The target is a ParB/Sulfiredoxin domain-containing protein from Deminuibacter soli: MHITKLLDAGVALTPSQAKLCIPIINRLYIKMANGIKFASITVDGDVISNGHHRYIASLLAEYEIGKVPGVVSKNVVIGWESVVFEEEEWEEPDQIHEFNVQDAAESGISLEIIMGLLK

The starting design was a 94-residue minibinder: SASEEEKEFLRGLLAELDAAGARQIPPDAQPDDDLPPERVRFIAAIADRVVERGVEPLTRSERFERIYRHAKEGILIVGQYLALRQLLLREIAS

Folding the sequences together gives this model.
């Protein structure tokens, strides 16, 4: 798994989410690697408050994700070794399609190209 | 598929879900943003009602079960809220 090797090398931010979805990370990674832009994540000090999937995808894609202040809504600061990376898909096909339509509209990359990259 | 009585029940839940969503999810929220704890508890309560009523097309769905499990653990992202909404709509329309 590419993700665990990357995290073992050391990363600047720590998680506040106990589970992440690998299919979501992979879609974000592919989009970032192909010029699609994503909103900044939010951080509370060095702890990610929102945008964990975008953060991991950004590390994989060597994409410079923006960071803005946020507030951690959970009491627990955990290490990456405690995060479960789930193989199961969390999103519905129609949702994934709607996100691709939005990304196409915002990026100017055609929907057909985006759909082809994610196959 | 859901009976007409089950569809009417689900329409009520969808109305509750949409009313709460309009007040608590910012229009610029990203799909992978975490939901606030109070919203996760609300969604868990909605899902509890589906299970208690025994709406079989949803209670047999692996995706509904996953959303429910995550909600009970206190872990949901915006995309999973949208997925639950879509599952309800699909059963209502079926």
């Amino acid at each position: 798994m590419h993700i665990t090797k990357l995290l073992d090398a050391g990363v600047a931010l720590t998680p506040s989410q106990a589970k992440l979805c690998i299919p979501i990370i992979n879609r974000l990674y592919i989009k970032m690697a192909n010029g699609i832009k994503f909103a900044s994540i939010t951080v509370d000090g060095d702890v990610i408050s929102n945008g964990h999937h975008r953060y991991i995808a950004s590390l994989l894609a060597e994409y410079e994700i923006g960071k803005v202040p946020g507030v951690v809504s959970k009491n627990v600061v955990i290490g990456w070794e405690s995060v479960v990376f789930e193989e199961e898909e969390w999103e519905e096909p129609d949702q994934i399609h709607e996100f691709n339509v939005q990304d196409a509209a915002e990026s100017g990359i055609s929907l057909e190209i985006i759909m082809g990259l994610l196959k | 598929s859901a009976s007409e009585e089950e569809k009417e029940f689900l329409r009520g839940l969808l109305a509750e879900l949409d009313a709460a969503g309009a007040r608590q999810i910012p229009p610029d929220a990203q799909p992978d943003d975490d939901l606030p704890p109070e919203r996760v508890r609300f969604i868990a309560a909605i899902a509890d009602r589906v299970v208690e009523r025994g709406v079989e097309p949803l209670t047999r769905s692996e995706r509904f079960e996953r959303i429910y499990r995550h909600a009970k653990e206190g872990i949901l992202i915006v995309g999973q809220y949208l997925a639950l909404r879509q599952l309800l709509l699909r059963e209502i329309a079926s």

The target's site included an acidic stretch from Glu86 to Asp94, with Trp90 in its middle and Gln95 and Phe99 just beyond. The binder's fourth and fifth helices faced this stretch, while a binder loop carrying Asp32, Asp33 and Asp34 met the target's Gln17, Asn50, His53 and Arg54. All structures and outcomes here are computed predictions, untested by experiment.

## Trial 1: position 66

Tyrosine went in place of the binder's Arg66, which formed a salt bridge with target Glu88 and a hydrogen bond to the Glu89 backbone. The mutation was computed to be roughly neutral, and the baseline stayed. Tyrosine still lay against Glu88 but made neither polar contact. Binder Arg63 picked up the Glu89 backbone, which may have compensated.

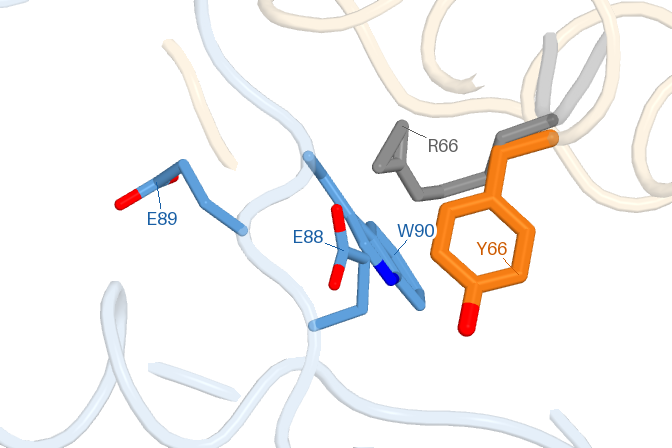
Tyrosine in place of Arg66 near Glu88, Glu89 and Trp90, with the old side chain gray, the new one orange and target residues blue. Each close-up shows one of several predicted models, with close polar atoms joined by dashes; the text goes by what most predictions agree on, which may be fewer bonds.

## Trial 2: position 33

Lysine was tried in place of the binder's Asp33, which rested against target Asn50 and paired with Arg54. This was computed to be strongly unfavorable and was dropped. Lysine only grazed Asn50 and the salt bridge was gone, so reversing the charge beside Arg54 was the likely cost.

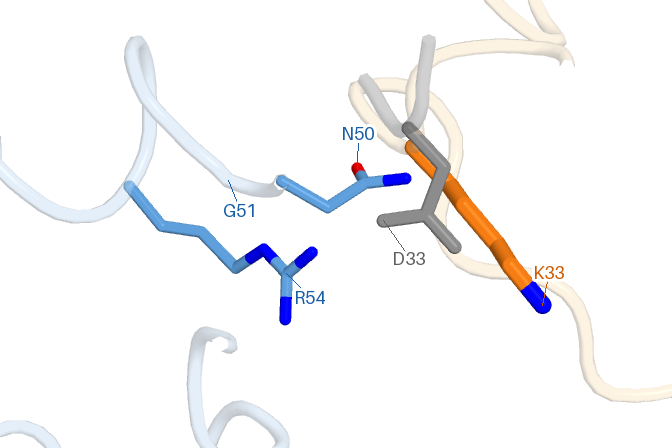
Lysine in place of Asp33, with target Asn50, Gly51 and Arg54.

## Trial 3: position 63

The binder's Arg63 formed a salt bridge with target Glu92 and a hydrogen bond to the Glu91 backbone. Leucine in its place was computed to be highly unfavorable and was not kept. The complex could no longer be modelled reliably. Leucine has neither a charge nor a side-chain hydrogen-bond donor, and this acidic loop probably needed what it lacked.

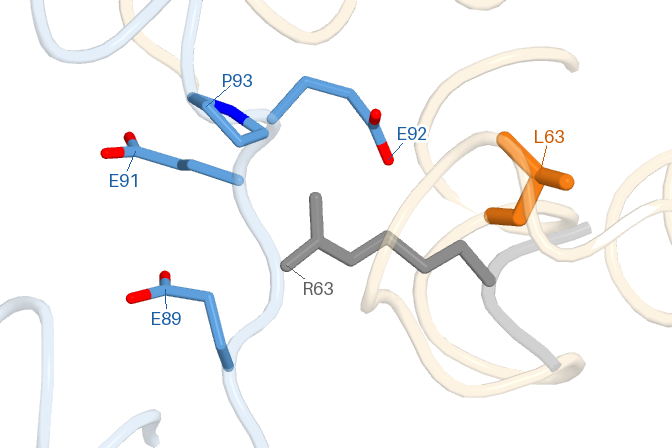
Leucine in place of Arg63, overlaid on the baseline pose beside target Glu89, Glu91 and Glu92.

## Trial 4: position 61

Tyrosine went in place of Ser61, a binder loop residue with no consistent target contact. The change was computed to be strongly favorable and became the baseline. Tyrosine lay against target Glu92 and hydrogen-bonded to it, apparently spanning a gap too wide for serine. Binder Arg63 also extended its contacts to target Glu89 and Trp90, while binder Arg66 gave up its bonds to Glu88 and Glu89.

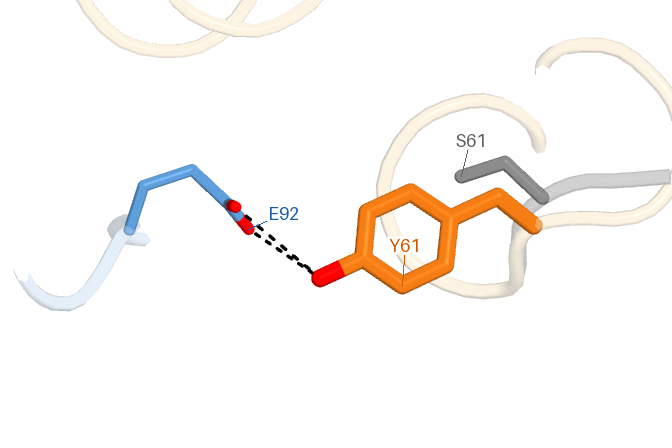
Tyrosine in place of Ser61, with target Glu92.

## Trial 5: position 82

Histidine was tried in place of Leu82, which touched target Phe99 from the binder's fifth helix. The computed effect was about neutral, leaving the baseline unchanged. Histidine leaned against target Gln95 instead, seemingly an even trade.

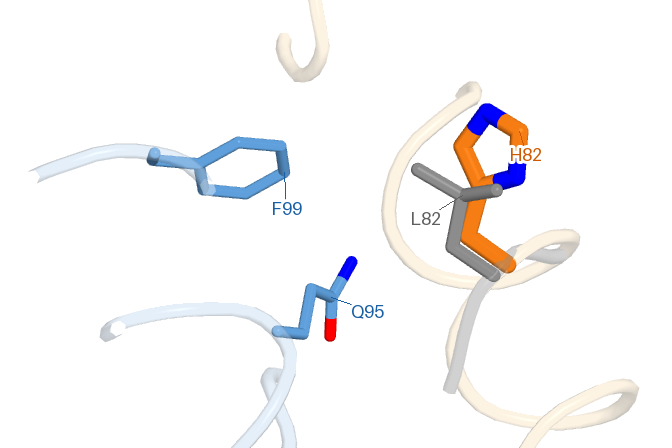
Histidine in place of Leu82, with target Gln95 and Phe99.

## Trial 6: positions 63, 70 and 90

The binder received tryptophan in place of Arg63, tyrosine in place of His70 and proline in place of Arg90. Arg63 had spanned target Glu89 to Glu92, His70 had hydrogen-bonded to Glu86 and touched Trp90, and Arg90 had paired with Glu92.

Together these were computed to be very unfavorable and were discarded. No dependable binding arrangement emerged. Losing Arg63 had been enough in trial 3, but removing another positive charge and putting proline in a helix could also have contributed.

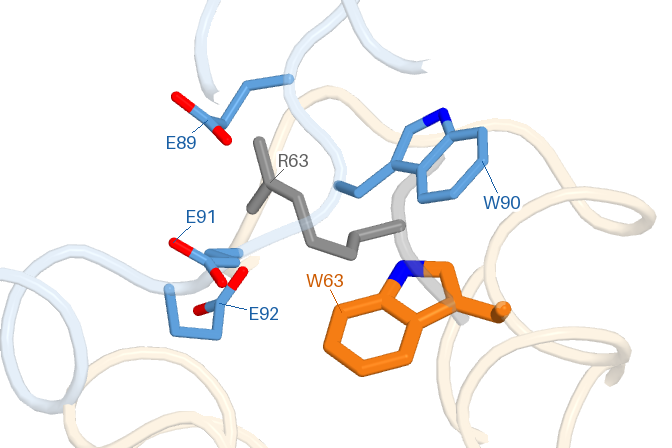
Tryptophan in place of Arg63, overlaid on the baseline pose beside target Glu89 to Glu92.

## Trial 7: position 61

Aspartate went in place of the binder's Tyr61, which touched and hydrogen-bonded to target Glu92. It was computed to be strongly unfavorable, so tyrosine remained. Aspartate found no lasting partner, and binder Arg63 lost its hold on target Glu89. A short, negative side chain probably lacked both the reach and the chemistry for Glu92.

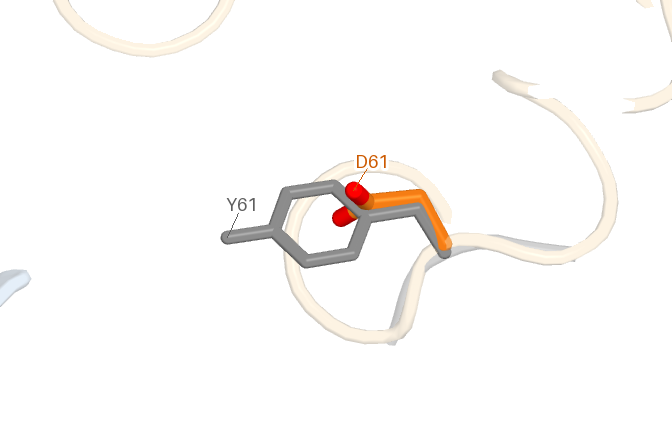
Aspartate in place of Tyr61, with the earlier binder overlaid on the new pose and no target residue near enough to draw.

## Trial 8: positions 61, 79 and 90

This trial put arginine in place of the binder's Tyr61, tyrosine in place of Gly79 and asparagine in place of Arg90. Tyr61 and Arg90 had both engaged target Glu92, and the Gly79 backbone had hydrogen-bonded to Gln95.

The set was computed to be highly unfavorable and was rejected. The binder shifted on the target. Tyr79 made broad contact with target Trp90, Glu91, Glu92, Gln95 and Phe99, but neither Arg61 nor Asn90 held a partner. The new bulk may have displaced the binder, though no mutation was isolated.

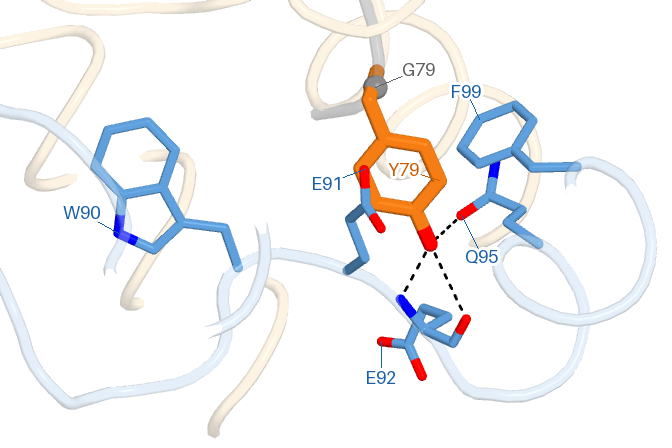
Tyrosine in place of Gly79, with target Trp90, Glu92, Gln95 and Phe99.

## Trial 9: positions 70, 80 and 83

The binder took tyrosine in place of His70, leucine in place of Gln80 and histidine in place of Ala83. His70 and Gln80 had rested against target Trp90, with His70 also bonded to Glu86, while Ala83 only brushed Trp90, Glu92 and Gln95.

Computed to be strongly unfavorable, the combination was set aside. It gave no trustworthy model of the complex. Crowding around Trp90 was one possible cause, but there were no contacts to confirm it.

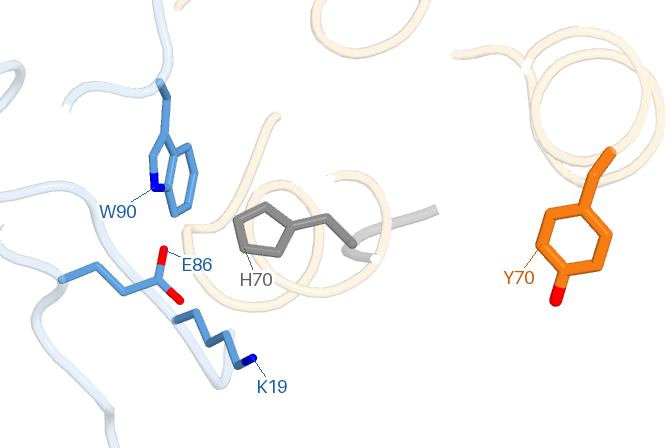
Tyrosine in place of His70, overlaid on the baseline pose beside target Lys19, Glu86 and Trp90.

## Trial 10: positions 61, 63 and 86

The binder mutations were phenylalanine in place of Tyr61, leucine in place of Arg63 and histidine in place of Gln86. Tyr61 and Arg63 had converged on target Glu92, and Gln86 had contacted Asp94 and Gln95.

The result was computed to be very unfavorable, and the baseline held. The binder's placement became uncertain, as it had with Leu63 alone, so the trial could not show whether the Tyr61 hydroxyl mattered.

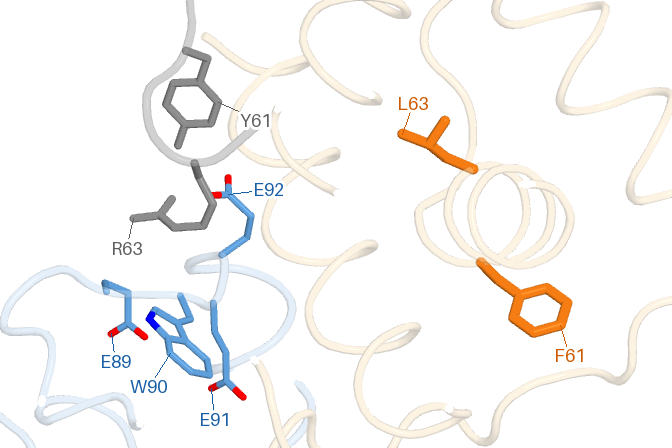
Leucine in place of Arg63 and phenylalanine in place of Tyr61, overlaid on the baseline pose beside target Glu89 to Glu92.

## Trial 11: positions 32, 70 and 77

Asparagine went in place of the binder's Asp32, arginine in place of His70 and threonine in place of Ile77. Asp32 had touched target His53 and paired with Arg54, His70 had bonded to Glu86, and both His70 and Ile77 had lain against Trp90.

These mutations were computed to be strongly unfavorable and were abandoned. No reliable complex was predicted. Disturbing the Arg54 and Trp90 patches at once may have been too much.

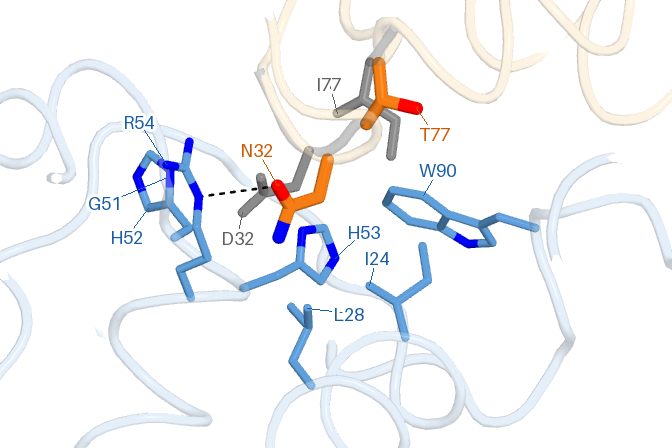
Asparagine in place of Asp32 and threonine in place of Ile77, with target His53, Arg54 and Trp90.

## Trial 12: position 83

Serine was tried in place of the binder's Ala83, which only brushed target Trp90, Glu92 and Gln95. It was computed to be favorable and joined Tyr61 in the baseline. Serine settled against Glu92 and hydrogen-bonded to its backbone, although binder Gly79 lost its bond to Gln95. The hydroxyl probably helped by adding a polar contact with little extra bulk.

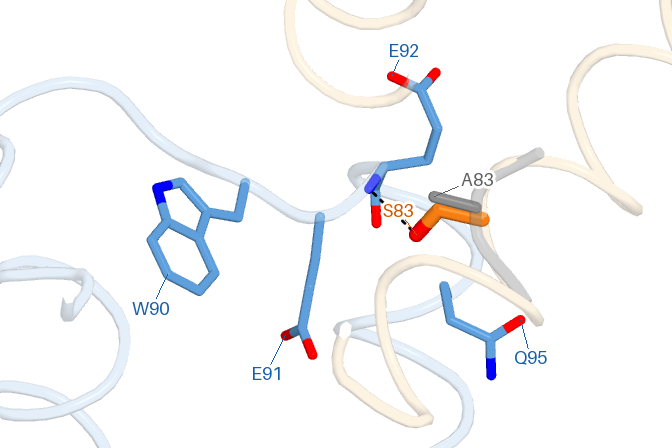
Serine in place of Ala83, with target Trp90, Glu92 and Gln95.

## Trial 13: positions 32, 66 and 82

The binder received glutamate in place of Asp32, lysine in place of Arg66 and valine in place of Leu82. Asp32 had engaged target His53 and Arg54, Arg66 had paired with Glu86 and touched Glu88 and Trp90, and Leu82 had met Gln95 and Phe99.

The set was computed to be unfavorable and was not adopted. Glu32 kept the Arg54 salt bridge and reached target Ile24 and Leu28. Lys66 moved to Glu89 and Glu92, while Val82 fell out of contact. Binder Tyr61 also lost Glu92, which perhaps outweighed the gains.

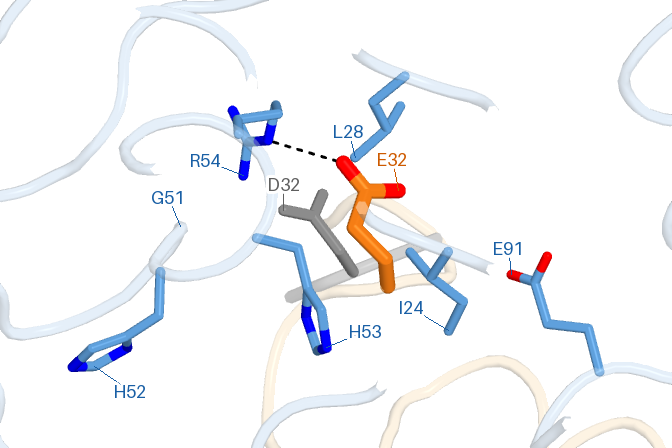
Glutamate in place of Asp32, with target Ile24, Leu28, His53 and Arg54.

## Trial 14: position 83

Arginine went in place of the binder's Ser83, which hydrogen-bonded to the backbone of target Glu92. This was computed to be highly unfavorable, and serine stayed. Arginine did form salt bridges with Glu92 and Asp94, but binder Tyr61 lost Glu92 and binder Asp32 lost its bond to the Arg54 backbone. Despite its complementary charge, the long side chain seemed to disrupt the existing fit.

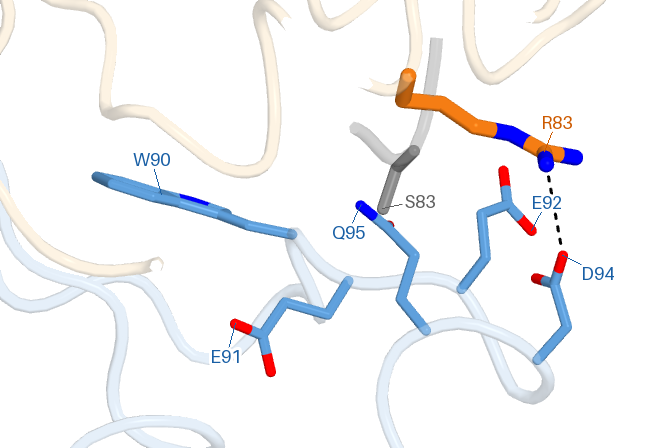
Arginine in place of Ser83, with target Glu92, Asp94 and Gln95.

## Trial 15: position 33

Proline was tried in place of the binder's Asp33, the partner of target Asn50 and Arg54. The mutation was computed to be strongly unfavorable and was dropped. The binder had no well-defined position on the target. Like lysine, proline offered Arg54 no partner, and it may also have distorted the loop.

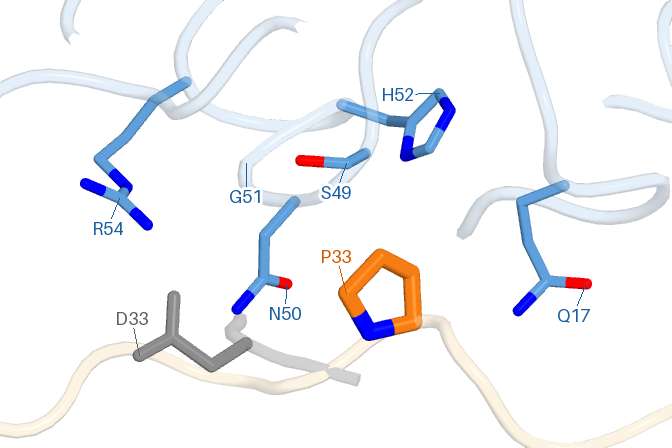
Proline in place of Asp33, overlaid on the baseline pose beside target Asn50 and Arg54.

## Trial 16: positions 39, 62 and 86

This trial put leucine in place of the binder's Arg39, arginine in place of Glu62 and arginine in place of Gln86. Arg39 had no regular target contact, Glu62 sat near the like-charged target Glu88, and Gln86 touched Asp94 and hydrogen-bonded to Gln95 and Glu98.

The combination was computed to be favorable, and all three entered the baseline. Arg62 formed a salt bridge with Glu88, as did binder Arg66. Arg86 paired with Asp94 while still bonding to Gln95, and Leu39 stayed clear of the target. Better charge matching was the likely reason, though the credit could not be divided.

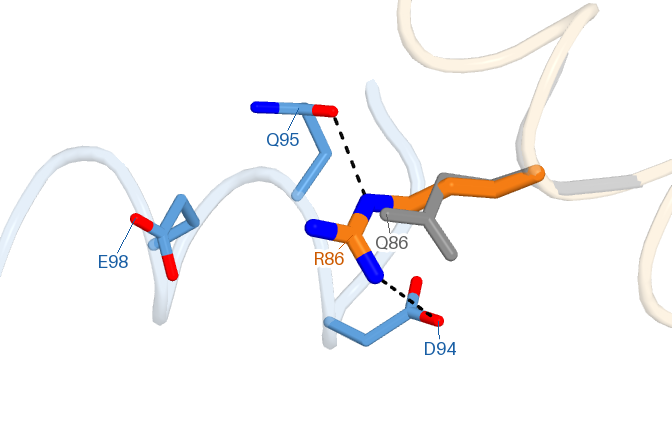
Arginine in place of Gln86, with target Asp94, Gln95 and Glu98.

## Trial 17: positions 32, 33 and 34

The binder's loop took asparagine in place of Asp32, threonine in place of Asp33 and alanine in place of Asp34. The first two aspartates had formed salt bridges with target Arg54, and the third had hydrogen-bonded to Gln17 and, through its backbone, Asn50.

The change was computed to be unfavorable and was not retained. Asn32 and Thr33 still hydrogen-bonded to Arg54, and Ala34 kept only the backbone bond. Neutral partners probably served Arg54 less well, although binder Tyr61 also lost target Glu92.

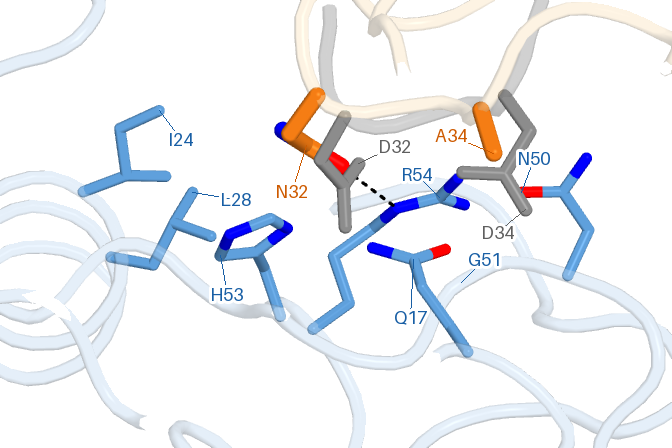
Asparagine in place of Asp32 and alanine in place of Asp34, with target Gln17, Asn50 and Arg54.

## Trial 18: positions 34, 62 and 66

Isoleucine went in place of the binder's Asp34, glutamate in place of Arg62 and lysine in place of Arg66. Asp34 had bonded to target Gln17 and Asn50, both arginines had paired with Glu88, and Arg66 had also reached Glu86 and Trp90.

This set was computed to be strongly unfavorable, so the baseline stood. Ile34 touched Gln17 without bonding to it, Glu62 had no stable contact, and Lys66 kept only Glu88. Binder Arg63 also lost its salt bridge with target Glu92. Poorer charge pairing along the acidic stretch plausibly contributed.

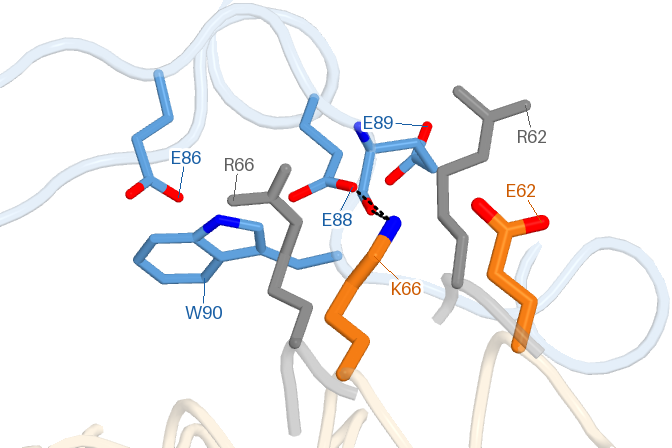
Lysine in place of Arg66 and glutamate in place of Arg62, with target Glu86, Glu88 and Trp90.

## What the predictions favor

The best design came from trial 16 and carried Leu39, Tyr61, Arg62, Ser83 and Arg86: SASEEEKEFLRGLLAELDAAGARQIPPDAQPDDDLPPELVRFIAAIADRVVERGVEPLTRYRRFERIYRHAKEGILIVGQYLSLRRLLLREIAS

It was computed to be far more favorable than the start, with a confidently predicted interface.

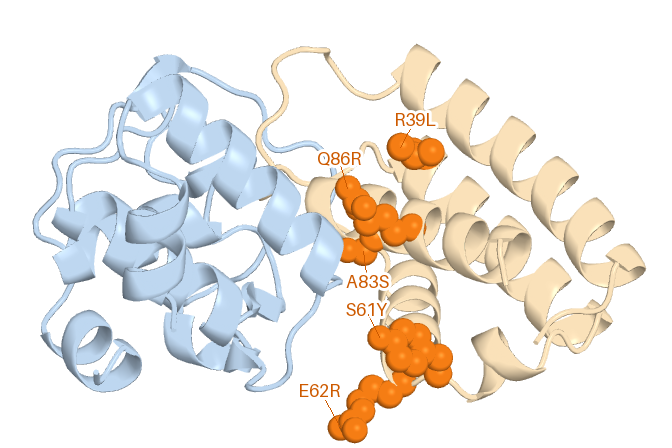
The final complex, with the target pale blue, the binder pale orange and the side chains that differ from the start as orange spheres.

The predictions favored a binder built around target Glu92 and its neighbors, with Arg63 gripping the loop, Tyr61 reaching Glu92 and a small serine at position 83 bonding to its backbone. Arginines at binder positions 62, 66, 86 and 90 matched the surrounding acids, though their separate value was not established. Positions 66 and 82 tolerated tyrosine and histidine, respectively, in earlier baselines.

Target Arg54 was best served by aspartates at binder positions 32 and 33, with Asp34 bonding to target Gln17 nearby. Binder His70, Ile77 and Gln80 covered target Trp90 and appeared worth keeping, although they were only ever changed in combination.

The predictions argued against hydrophobic replacements for the binder's Arg63, lysine or proline at 33, aspartate at 61 and bulk at 83. New contacts, even salt bridges, did not pay off in any variant that lost the link between binder Tyr61 and target Glu92.